The nanobody covered a patch of β-strands and adjoining loops on a thioesterase domain-containing protein from Emericellopsis, a surface that mixed prolines and accessible backbone with polar and charged side chains.

Target sequence: MTADTITHEARSHHLQAVRQRLISNAPLYNFLLSPSTIVRSSAGEVVLHLPLDACHVNSRGTVHGAVSSAIVDFSTGLAIASHDLRDTTGASVDMHVSYLGTAKVGDTLEIVATAEKVGGSMAFTNCKINRIDGDDRVPVSMGRHTKFVKIGQKKPEEKNQG

Starting nanobody: QVQLVESGGGLVQAEGSLRLSCLVSGDVPTVTDIGWYRQAPGKQREFVARITALGKITYADSVRGRFTISKDNSKKTLYLQMGSLQPEDTAVYYCRLLAERTYWGQGTQVTVSS

Modelled complex:
């Protein structure tokens, strides 16, 4: 399927399946990100909400930088899958995360992941992580994630790599 | 499309109790969480308690052990049982439903006299 022929319903259904498989196959994702929900998607974009709880914060009660990195890893894979409904999302080449602000237990994060380019071998993605404050979105973290992907070359025995 | 109506606020003596209700009506979208926030005079609105779509309950540290959040899906109502109330709990209490958009009720005043 190409991005131009995919219905909203087909994309949404596929992304829920990919999300569930990623969570089920990785204890890290299960522990940190099983409370997340996909709230909307389009070709090459996925938006999630993550209600913050004790497992997401450091000793000062603010979101841990490693949690931001896990969110970038997880969500940008979903953004690649939203582009053309592929099942697997490739292997990380590099990831860069900037920590812009804070969030604490009781906040909910909005996570906007975008596949800026999905080529034959490489995908270039980004993620913006915001704290939801009424109608405002206050920056918490942002990331870029480059992944090695090959359309039609993934073997059945390969597990998702985030 | 979604409407939230709070009730149950009022004047209560310190150490007293109140139960707030939030009636949810209209076409409810996919919900991330529903909860209570409060705003005291001269302060920013602050988190009190919430229930996520998966049923996880979270409380602010300032109310843990004194307040209990619950919901009744058949009545489409969210509750906040407030016990051991202190003057610093005085605030307008707001029901909030988070989905793709944030929905707020109009608020209900709680005043705790010393």
């Amino acid at each position: 399927m190409t991005a131009d022929t995919i219905t909203h319903e087909a994309r949404s259904h596929h992304l829920q399946a990919v999300r569930q498989r990623l969570i089920s196959n990785a204890p890290l994702y299960n522990f940190l990100l099983s409370p997340s929900t996909i709230v909307r998607s389009s070709a090459g974009e996925v938006v999630l909400h993550l209600p913050l709880d004790a497992c997401h914060v450091n000793s000062r009660g603010t979101v841990h930088g490693a949690v931001s990195s896990a969110i970038v890893d997880f969500s940008t894979g979903l953004a690649i899958a939203s582009h053309d409904l592929r099942d697997t999302t490739g292997a990380s080449v590099d990831m860069h995360v900037s920590y812009l602000g804070t969030a604490k237990v009781g906040d909910t994060l909005e996570i906007v992941a975008t596949a800026e380019k999905v080529g034959g071998s490489m995908a270039f993605t980004n993620c913006k992580i915001n704290r939801i404050d009424g109608d405002d979105r206050v920056p918490v973290s942002m990331g870029r994630h480059t992944k090695f992907v090959k359309i039609g070359q993934k073997k059945p025995e390969e597990k998702n790599q985030g | 499309q979604v409407q939230l109506v709070e009730s149950g606020g009022g004047l209560v003596q310190a150490e007293g109790s109140l139960r707030l209700s939030c009636l949810v009506s209209g076409d409810v979208p996919t919900v991330t969480d529903i909860g209570w926030y409060r705003q005291a005079p001269g302060k920013q609105r602050e988190f009190v308690a919430r229930i996520t779509a998966l049923g996880k309950i979270t409380y602010a540290d300032s109310v843990r052990g004194r307040f209990t959040i619950s919901k009744d899906n058949s009545k489409k109502t969210l509750y906040l049982q407030m016990g051991s109330l202190q003057p610093e709990d005085t605030a307008v209490y707001y029901c909030r439903l988070l989905a793709e958009r944030t929905y707020w009720g109009q608020g209900t005043q709680v005043t705790v006299s010393s």

Residues are numbered sequentially along each chain, without an antibody scheme. At the outset, the binder's CDR2 lay against target Pro51 to Asp53 and Gly106 to Thr108, CDR1 met target His49, Pro51 and Thr108, and CDR3 reached across to target Arg40, Ile132 and Gly134. All structures were computed, and every outcome came from comparing predicted interfaces, with nothing measured.

## Trial 1: p.Thr58Tyr

With p.Thr58Tyr present, the binder's predicted hold on the target loosened sharply. Thr58, in CDR2, had only grazed target Asp53 and Val105, and the tyrosine variant could not be placed reliably. A large ring may have been too much for that spot. The starting design remained the incumbent.

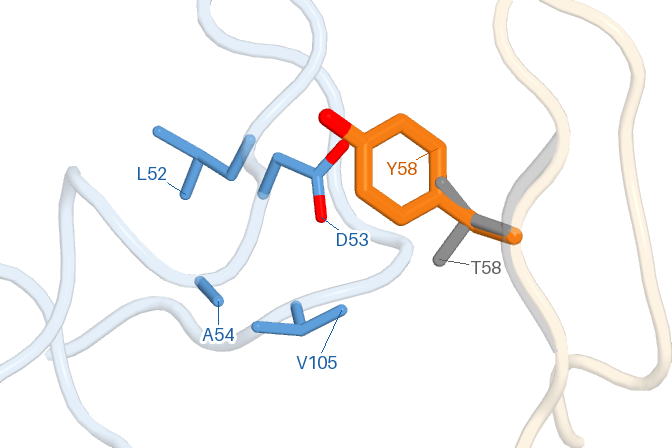
The p.Thr58Tyr edit overlaid on the earlier pose, with the old side chain gray, the new one orange and target residues, including Asp53 and Val105, blue. In every panel, a dashed line is a polar contact in that particular model; the description keeps to bonds found in a majority of the models.

## Trial 2: p.Arg50Tyr

From what the model said, p.Arg50Tyr likely diminished binding severely. Arg50, in CDR2, had rested against target Pro51 and Gly106 while hydrogen-bonding to Thr108 and the backbone of Leu52, Gly106 and Asp107. With tyrosine there was no dependable complex, and the edit was dropped. A guanidinium group can donate hydrogen bonds in several directions at once, which a phenol presumably could not imitate.

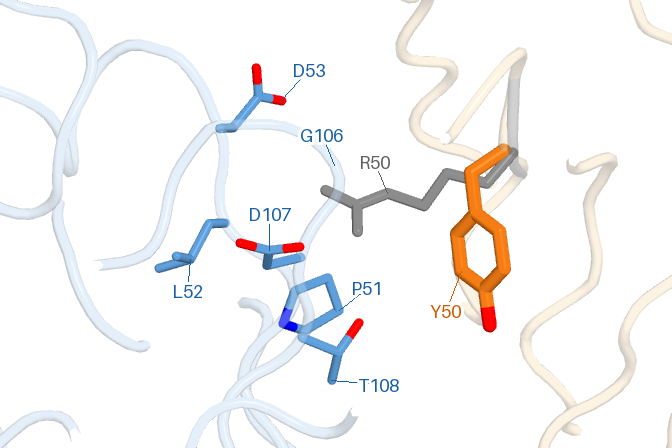
The p.Arg50Tyr edit overlaid on the earlier pose, among target Pro51, Leu52, Gly106, Asp107 and Thr108.

## Trial 3: p.Asp33Tyr + p.Leu98Asn

The pair p.Asp33Tyr + p.Leu98Asn amounted to a major downgrade to predicted binding. Asp33, in CDR1, had hydrogen-bonded to target Thr108, and Leu98, in CDR3, had nestled against target His49, Thr108 and Ile132. The variant's position was uncertain. Added bulk at 33 or lost hydrophobic surface at 98 could each have been responsible, and neither edit was kept.

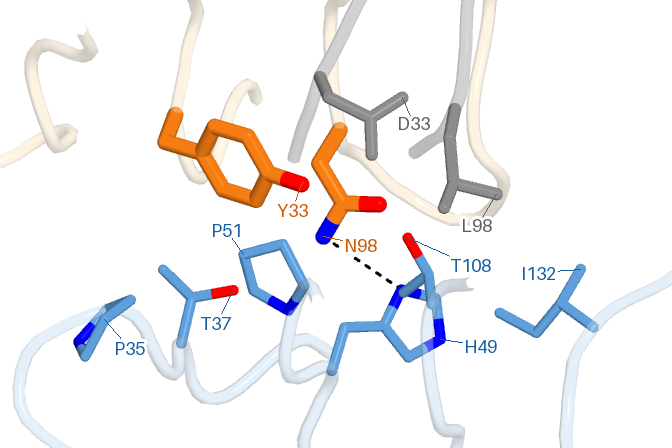
The p.Asp33Tyr + p.Leu98Asn edits with target His49, Pro51, Thr108 and Ile132.

## Trial 4: p.Thr58Pro

Once p.Thr58Pro was in place, the modelled grip became far weaker, so the incumbent stood. Losing the threonine's glancing contact with target Asp53 and Val105 hardly explained why the binder no longer docked convincingly. Proline removes a backbone NH and restricts the chain, so it may have distorted the end of CDR2.

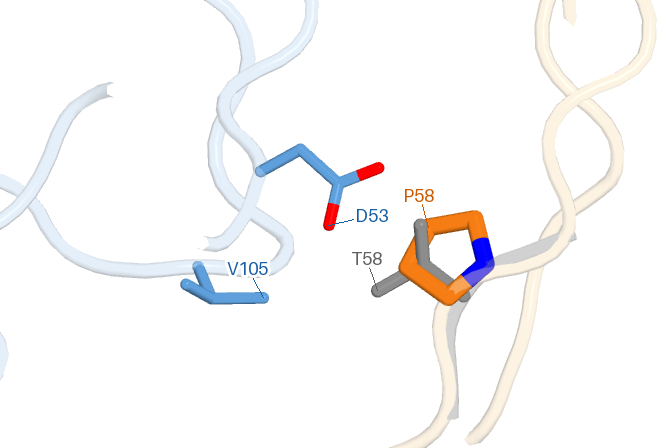
The p.Thr58Pro edit superposed on the earlier pose, beside target Asp53 and Val105.

## Trial 5: p.Thr52Ile + p.Ala99Ser

According to the model, p.Thr52Ile + p.Ala99Ser likely enhanced binding. In CDR2, Thr52 had leaned on target Pro51, whereas Ile52 reached Pro35 as well. In CDR3, the backbone hydrogen bond from Ala99 to target His49 gave way to a faint contact from Ser99. A hydrophobic side chain suits the nonpolar faces of proline rings, which offered a plausible explanation, though the edits were not tested apart. Both passed into the new incumbent.

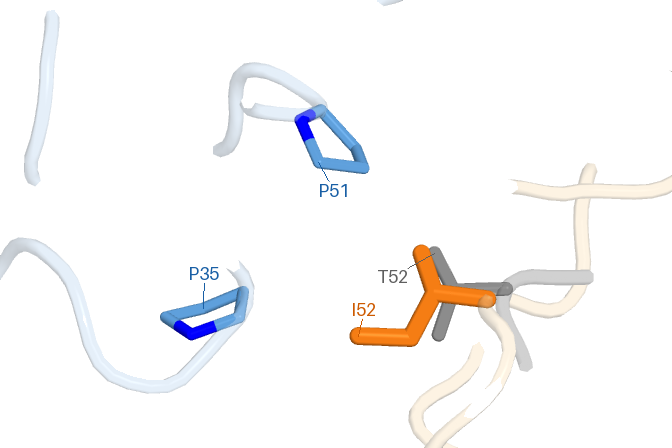
The p.Thr52Ile edit with target Pro35 and Pro51.

## Trial 6: p.Ser99Asp

The edit p.Ser99Asp came out as a steep downgrade to computed binding. Ser99 had merely brushed target His49, so its contacts did not explain why the aspartate variant lacked a credible binding mode. The new charge, next to the binder's own Glu100, may have unsettled CDR3. Serine stayed.

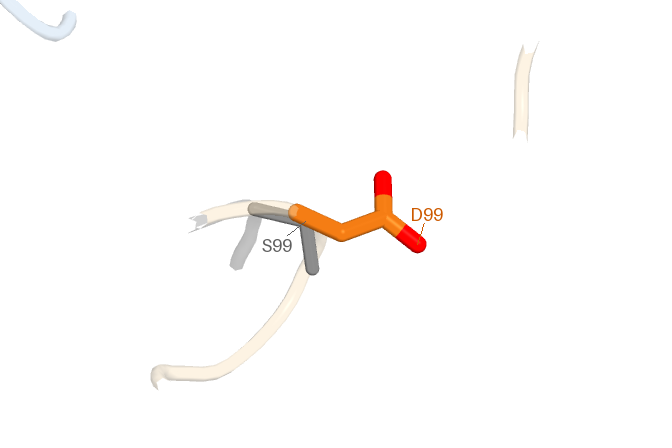
The p.Ser99Asp edit superposed on the earlier pose, with no target residue near enough to draw.

## Trial 7: p.Ile52Pro

With p.Ile52Pro, the binder's expected hold slackened greatly. Ile52 had spanned target Pro35 and Pro51, and no trustworthy arrangement emerged after its replacement. Proline is also nonpolar, but its ring folds back onto the backbone, so it probably lacked the reach or bent CDR2. The incumbent kept its isoleucine.

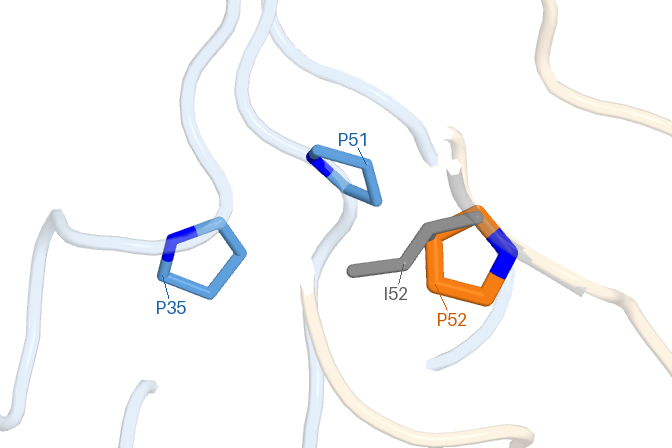
The p.Ile52Pro edit laid over the earlier pose, beside target Pro35 and Pro51.

## Trial 8: p.Ile52Val + p.Thr102Phe

By the model's account, p.Ile52Val + p.Thr102Phe likely cut binding by a wide margin. Binder Ile52 had covered target Pro35 and Pro51, while Thr102, in CDR3, had sat against target Gly134 and hydrogen-bonded to its backbone. Valine is shorter than isoleucine, and phenylalanine trades a hydroxyl for a bulky ring. Either might have accounted for the poorly defined complex, and both were discarded.

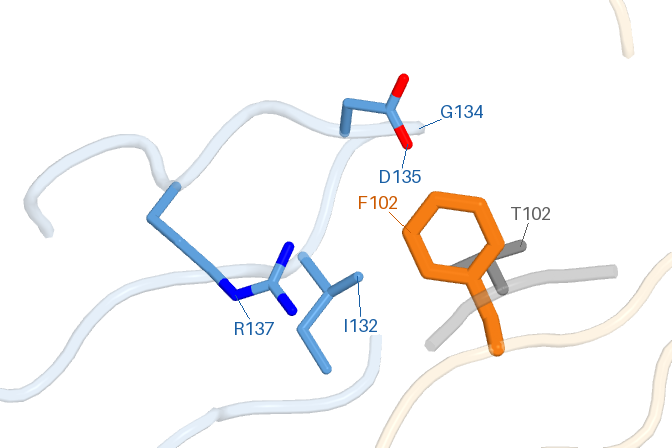
The p.Thr102Phe edit with target Ile132, Gly134, Asp135 and Arg137.

## Trial 9: p.Leu98Tyr + p.Thr102Asn

Together, p.Leu98Tyr + p.Thr102Asn were a heavy downgrade to modelled binding. Binder Leu98 had fitted against target His49, Thr108 and Ile132, and binder Thr102 against target Gly134, but the variant gave no reliable contacts to compare. Tyrosine may have been too large, or asparagine, though able to hydrogen-bond, may have had unsuitable geometry. The incumbent was unchanged.

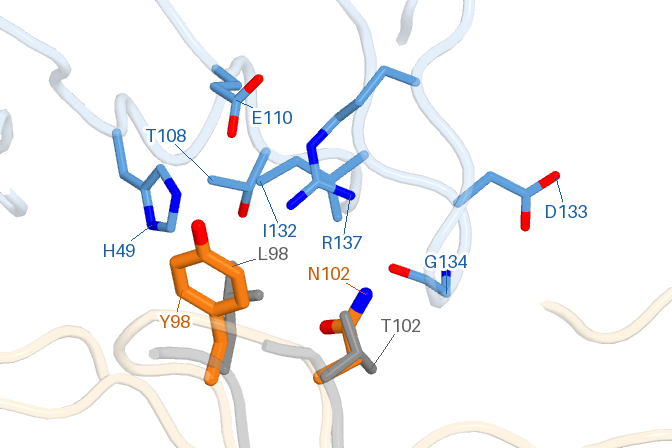
The p.Leu98Tyr + p.Thr102Asn edits laid over the earlier pose, near target His49, Thr108, Ile132 and Gly134.

## Trial 10: p.Asp33Glu

When p.Asp33Glu was present, the predicted hold tightened. Binder Glu33 hydrogen-bonded to target Thr108 just as the aspartate had, so no new partner explained the gain. The extra methylene may have let the carboxylate reach the threonine with less strain. This variant became the incumbent.

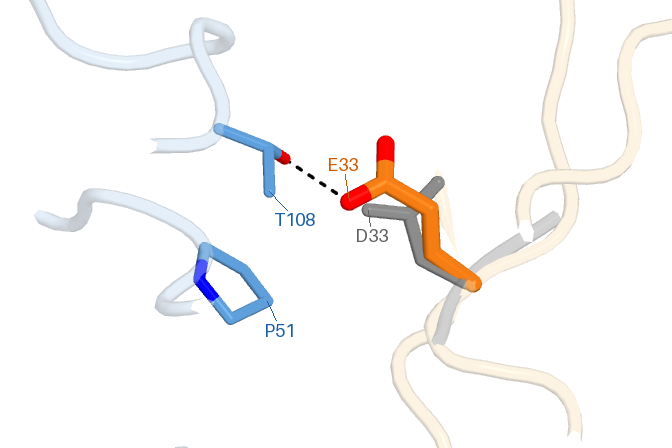
The p.Asp33Glu edit with target Pro51 and Thr108.

## Trial 11: p.Thr32Phe + p.Thr58Asn

The model indicated that p.Thr32Phe + p.Thr58Asn likely strengthened binding. Thr32, in CDR1, had hydrogen-bonded to target His49 and lain against both it and Pro51, whereas Phe32 made no lasting contact with the target. Binder Asn58, meanwhile, formed a hydrogen bond to target Asp53, which threonine had only skimmed. An amide is a natural donor to a carboxylate, and it brings neither tyrosine's bulk nor proline's constraint.

Contacts also appeared elsewhere: framework Tyr37 hydrogen-bonded to the backbone of target Gly106, framework Phe47 met target Val105, and CDR2 Leu54 met target Pro35. This suggested that the binder had settled a little differently, and neither edit could be credited alone. Both were carried forward.

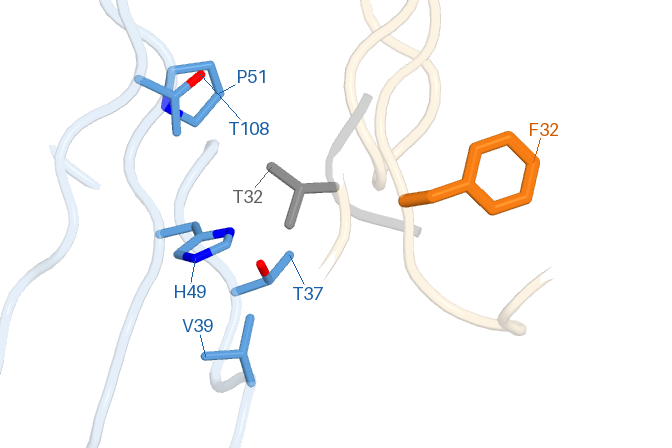
The p.Thr32Phe edit with target Thr37, Val39, His49, Pro51 and Thr108.

## Trial 12: p.Ile57Pro

The edit p.Ile57Pro represented a large downgrade to expected binding. Ile57, in CDR2, had no persistent contact with the target, so lost contacts could not explain the variant's uncertain placement. As at binder positions 52 and 58, proline may have disturbed the backbone that presented the neighbouring side chains. It was not retained.

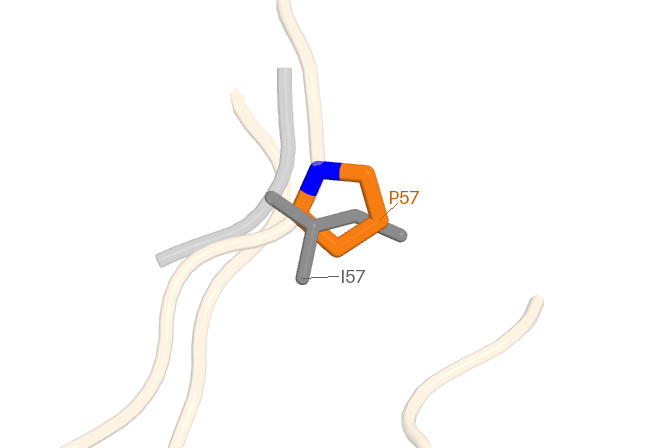
The p.Ile57Pro edit overlaid on the earlier pose, with no target residue within drawing range.

## Trial 13: p.Leu54Pro + p.Glu100Tyr

With p.Leu54Pro + p.Glu100Tyr in the sequence, the computed grip loosened drastically. Binder Leu54 had lain against target Pro35 and Thr37. Glu100, in CDR3, originally salt-bridged to target Arg40, by now only grazed that residue, Val39 and Arg137. The variant found no convincing seat and was set aside. Another proline in CDR2 was a reasonable suspect, but the exchange of a charge for a ring at 100 could not be excluded.

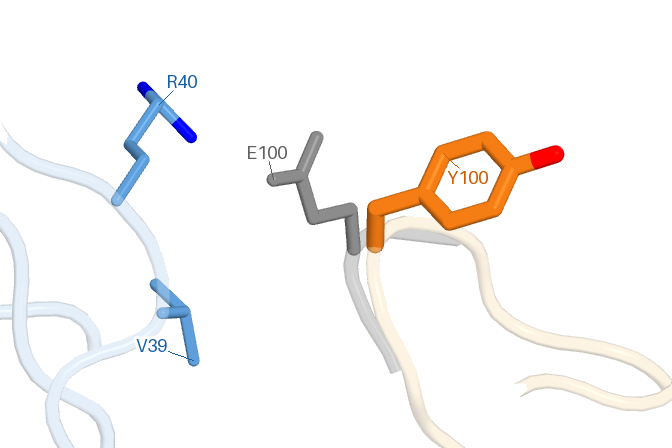
The p.Glu100Tyr edit superposed on the earlier pose, beside target Val39 and Arg40.

## Trial 14: p.Leu54Asn

Going by the model, p.Leu54Asn likely improved binding. Where the binder's leucine had pressed against target Pro35 and Thr37, asparagine made only light contact with Ser34 and Pro35, so the contacts did not account for the result. Asparagine is comfortable in turns and in water, and it may have suited the CDR2 loop better. The edit joined the incumbent.

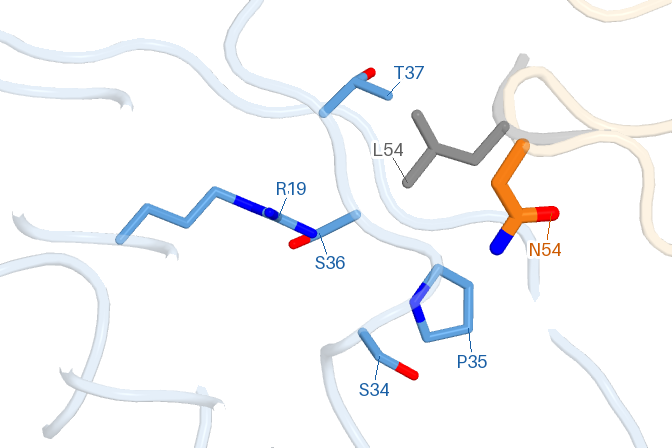
The p.Leu54Asn edit with target Ser34, Pro35, Ser36 and Thr37.

## Trial 15: p.Arg50Ser + p.Arg96Tyr

The combination p.Arg50Ser + p.Arg96Tyr was a severe downgrade to predicted binding. Binder Arg50 had still been bonded to target Thr108 and the backbone of Leu52, Gly106 and Asp107, while Arg96, in CDR3, had scarcely reached target Gly106 and Thr108. No well-defined complex remained, and the incumbent stood. Serine is too short to span the arginine's network, and that loss would fit trial 2, although Tyr96 may have contributed.

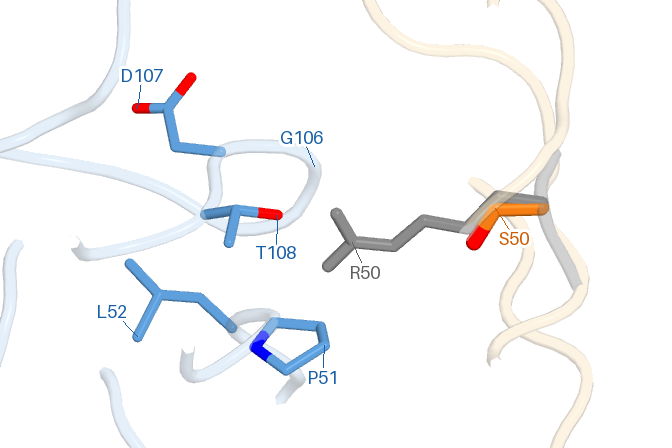
The p.Arg50Ser edit laid over the earlier pose, among target Pro51, Leu52, Gly106, Asp107 and Thr108.

## The resulting design

The best design was the incumbent from trial 14, carrying p.Thr32Phe + p.Asp33Glu + p.Thr52Ile + p.Leu54Asn + p.Thr58Asn + p.Ala99Ser. It was predicted to bind far better than the start, and its interface was modelled with confidence.

Final nanobody: QVQLVESGGGLVQAEGSLRLSCLVSGDVPTVFEIGWYRQAPGKQREFVARIIANGKINYADSVRGRFTISKDNSKKTLYLQMGSLQPEDTAVYYCRLLSERTYWGQGTQVTVSS

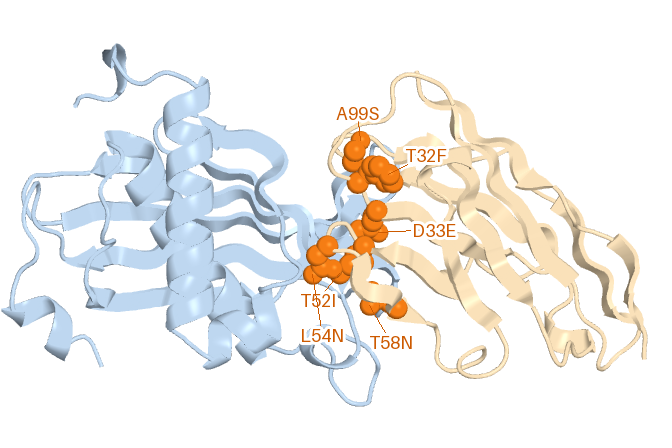
The whole final complex, with the target pale blue, the binder pale orange and the side chains that differ from the start as orange spheres.

The predictions favored a binder anchored by arginine at position 50, bonding to target Thr108 and the backbone of Leu52, Gly106 and Asp107. Around it, they preferred glutamate over aspartate at binder position 33, facing target Thr108. The better designs also had hydrophobic isoleucine at 52 across target Pro35 and Pro51, and a compact hydrogen-bond donor, asparagine, at 58 for target Asp53, though each arrived with a second edit. At binder position 54, asparagine was preferred to leucine despite touching less.

The rest of the interface came from residues present throughout. Binder Leu98 supplied aliphatic surface for target Thr108 and Ile132, binder Thr102 a small polar partner for target Gly134, and binder Val31 a contact with target Thr37, while the framework aromatics Tyr37 and Phe47 covered the stretch at target Val105 and Gly106.

The predictions went against replacing Arg50, putting proline into CDR2, and placing tyrosine at 58 or aspartate at 99. They also disfavored every variant that altered Leu98 or Thr102, although those positions were only changed in paired edits.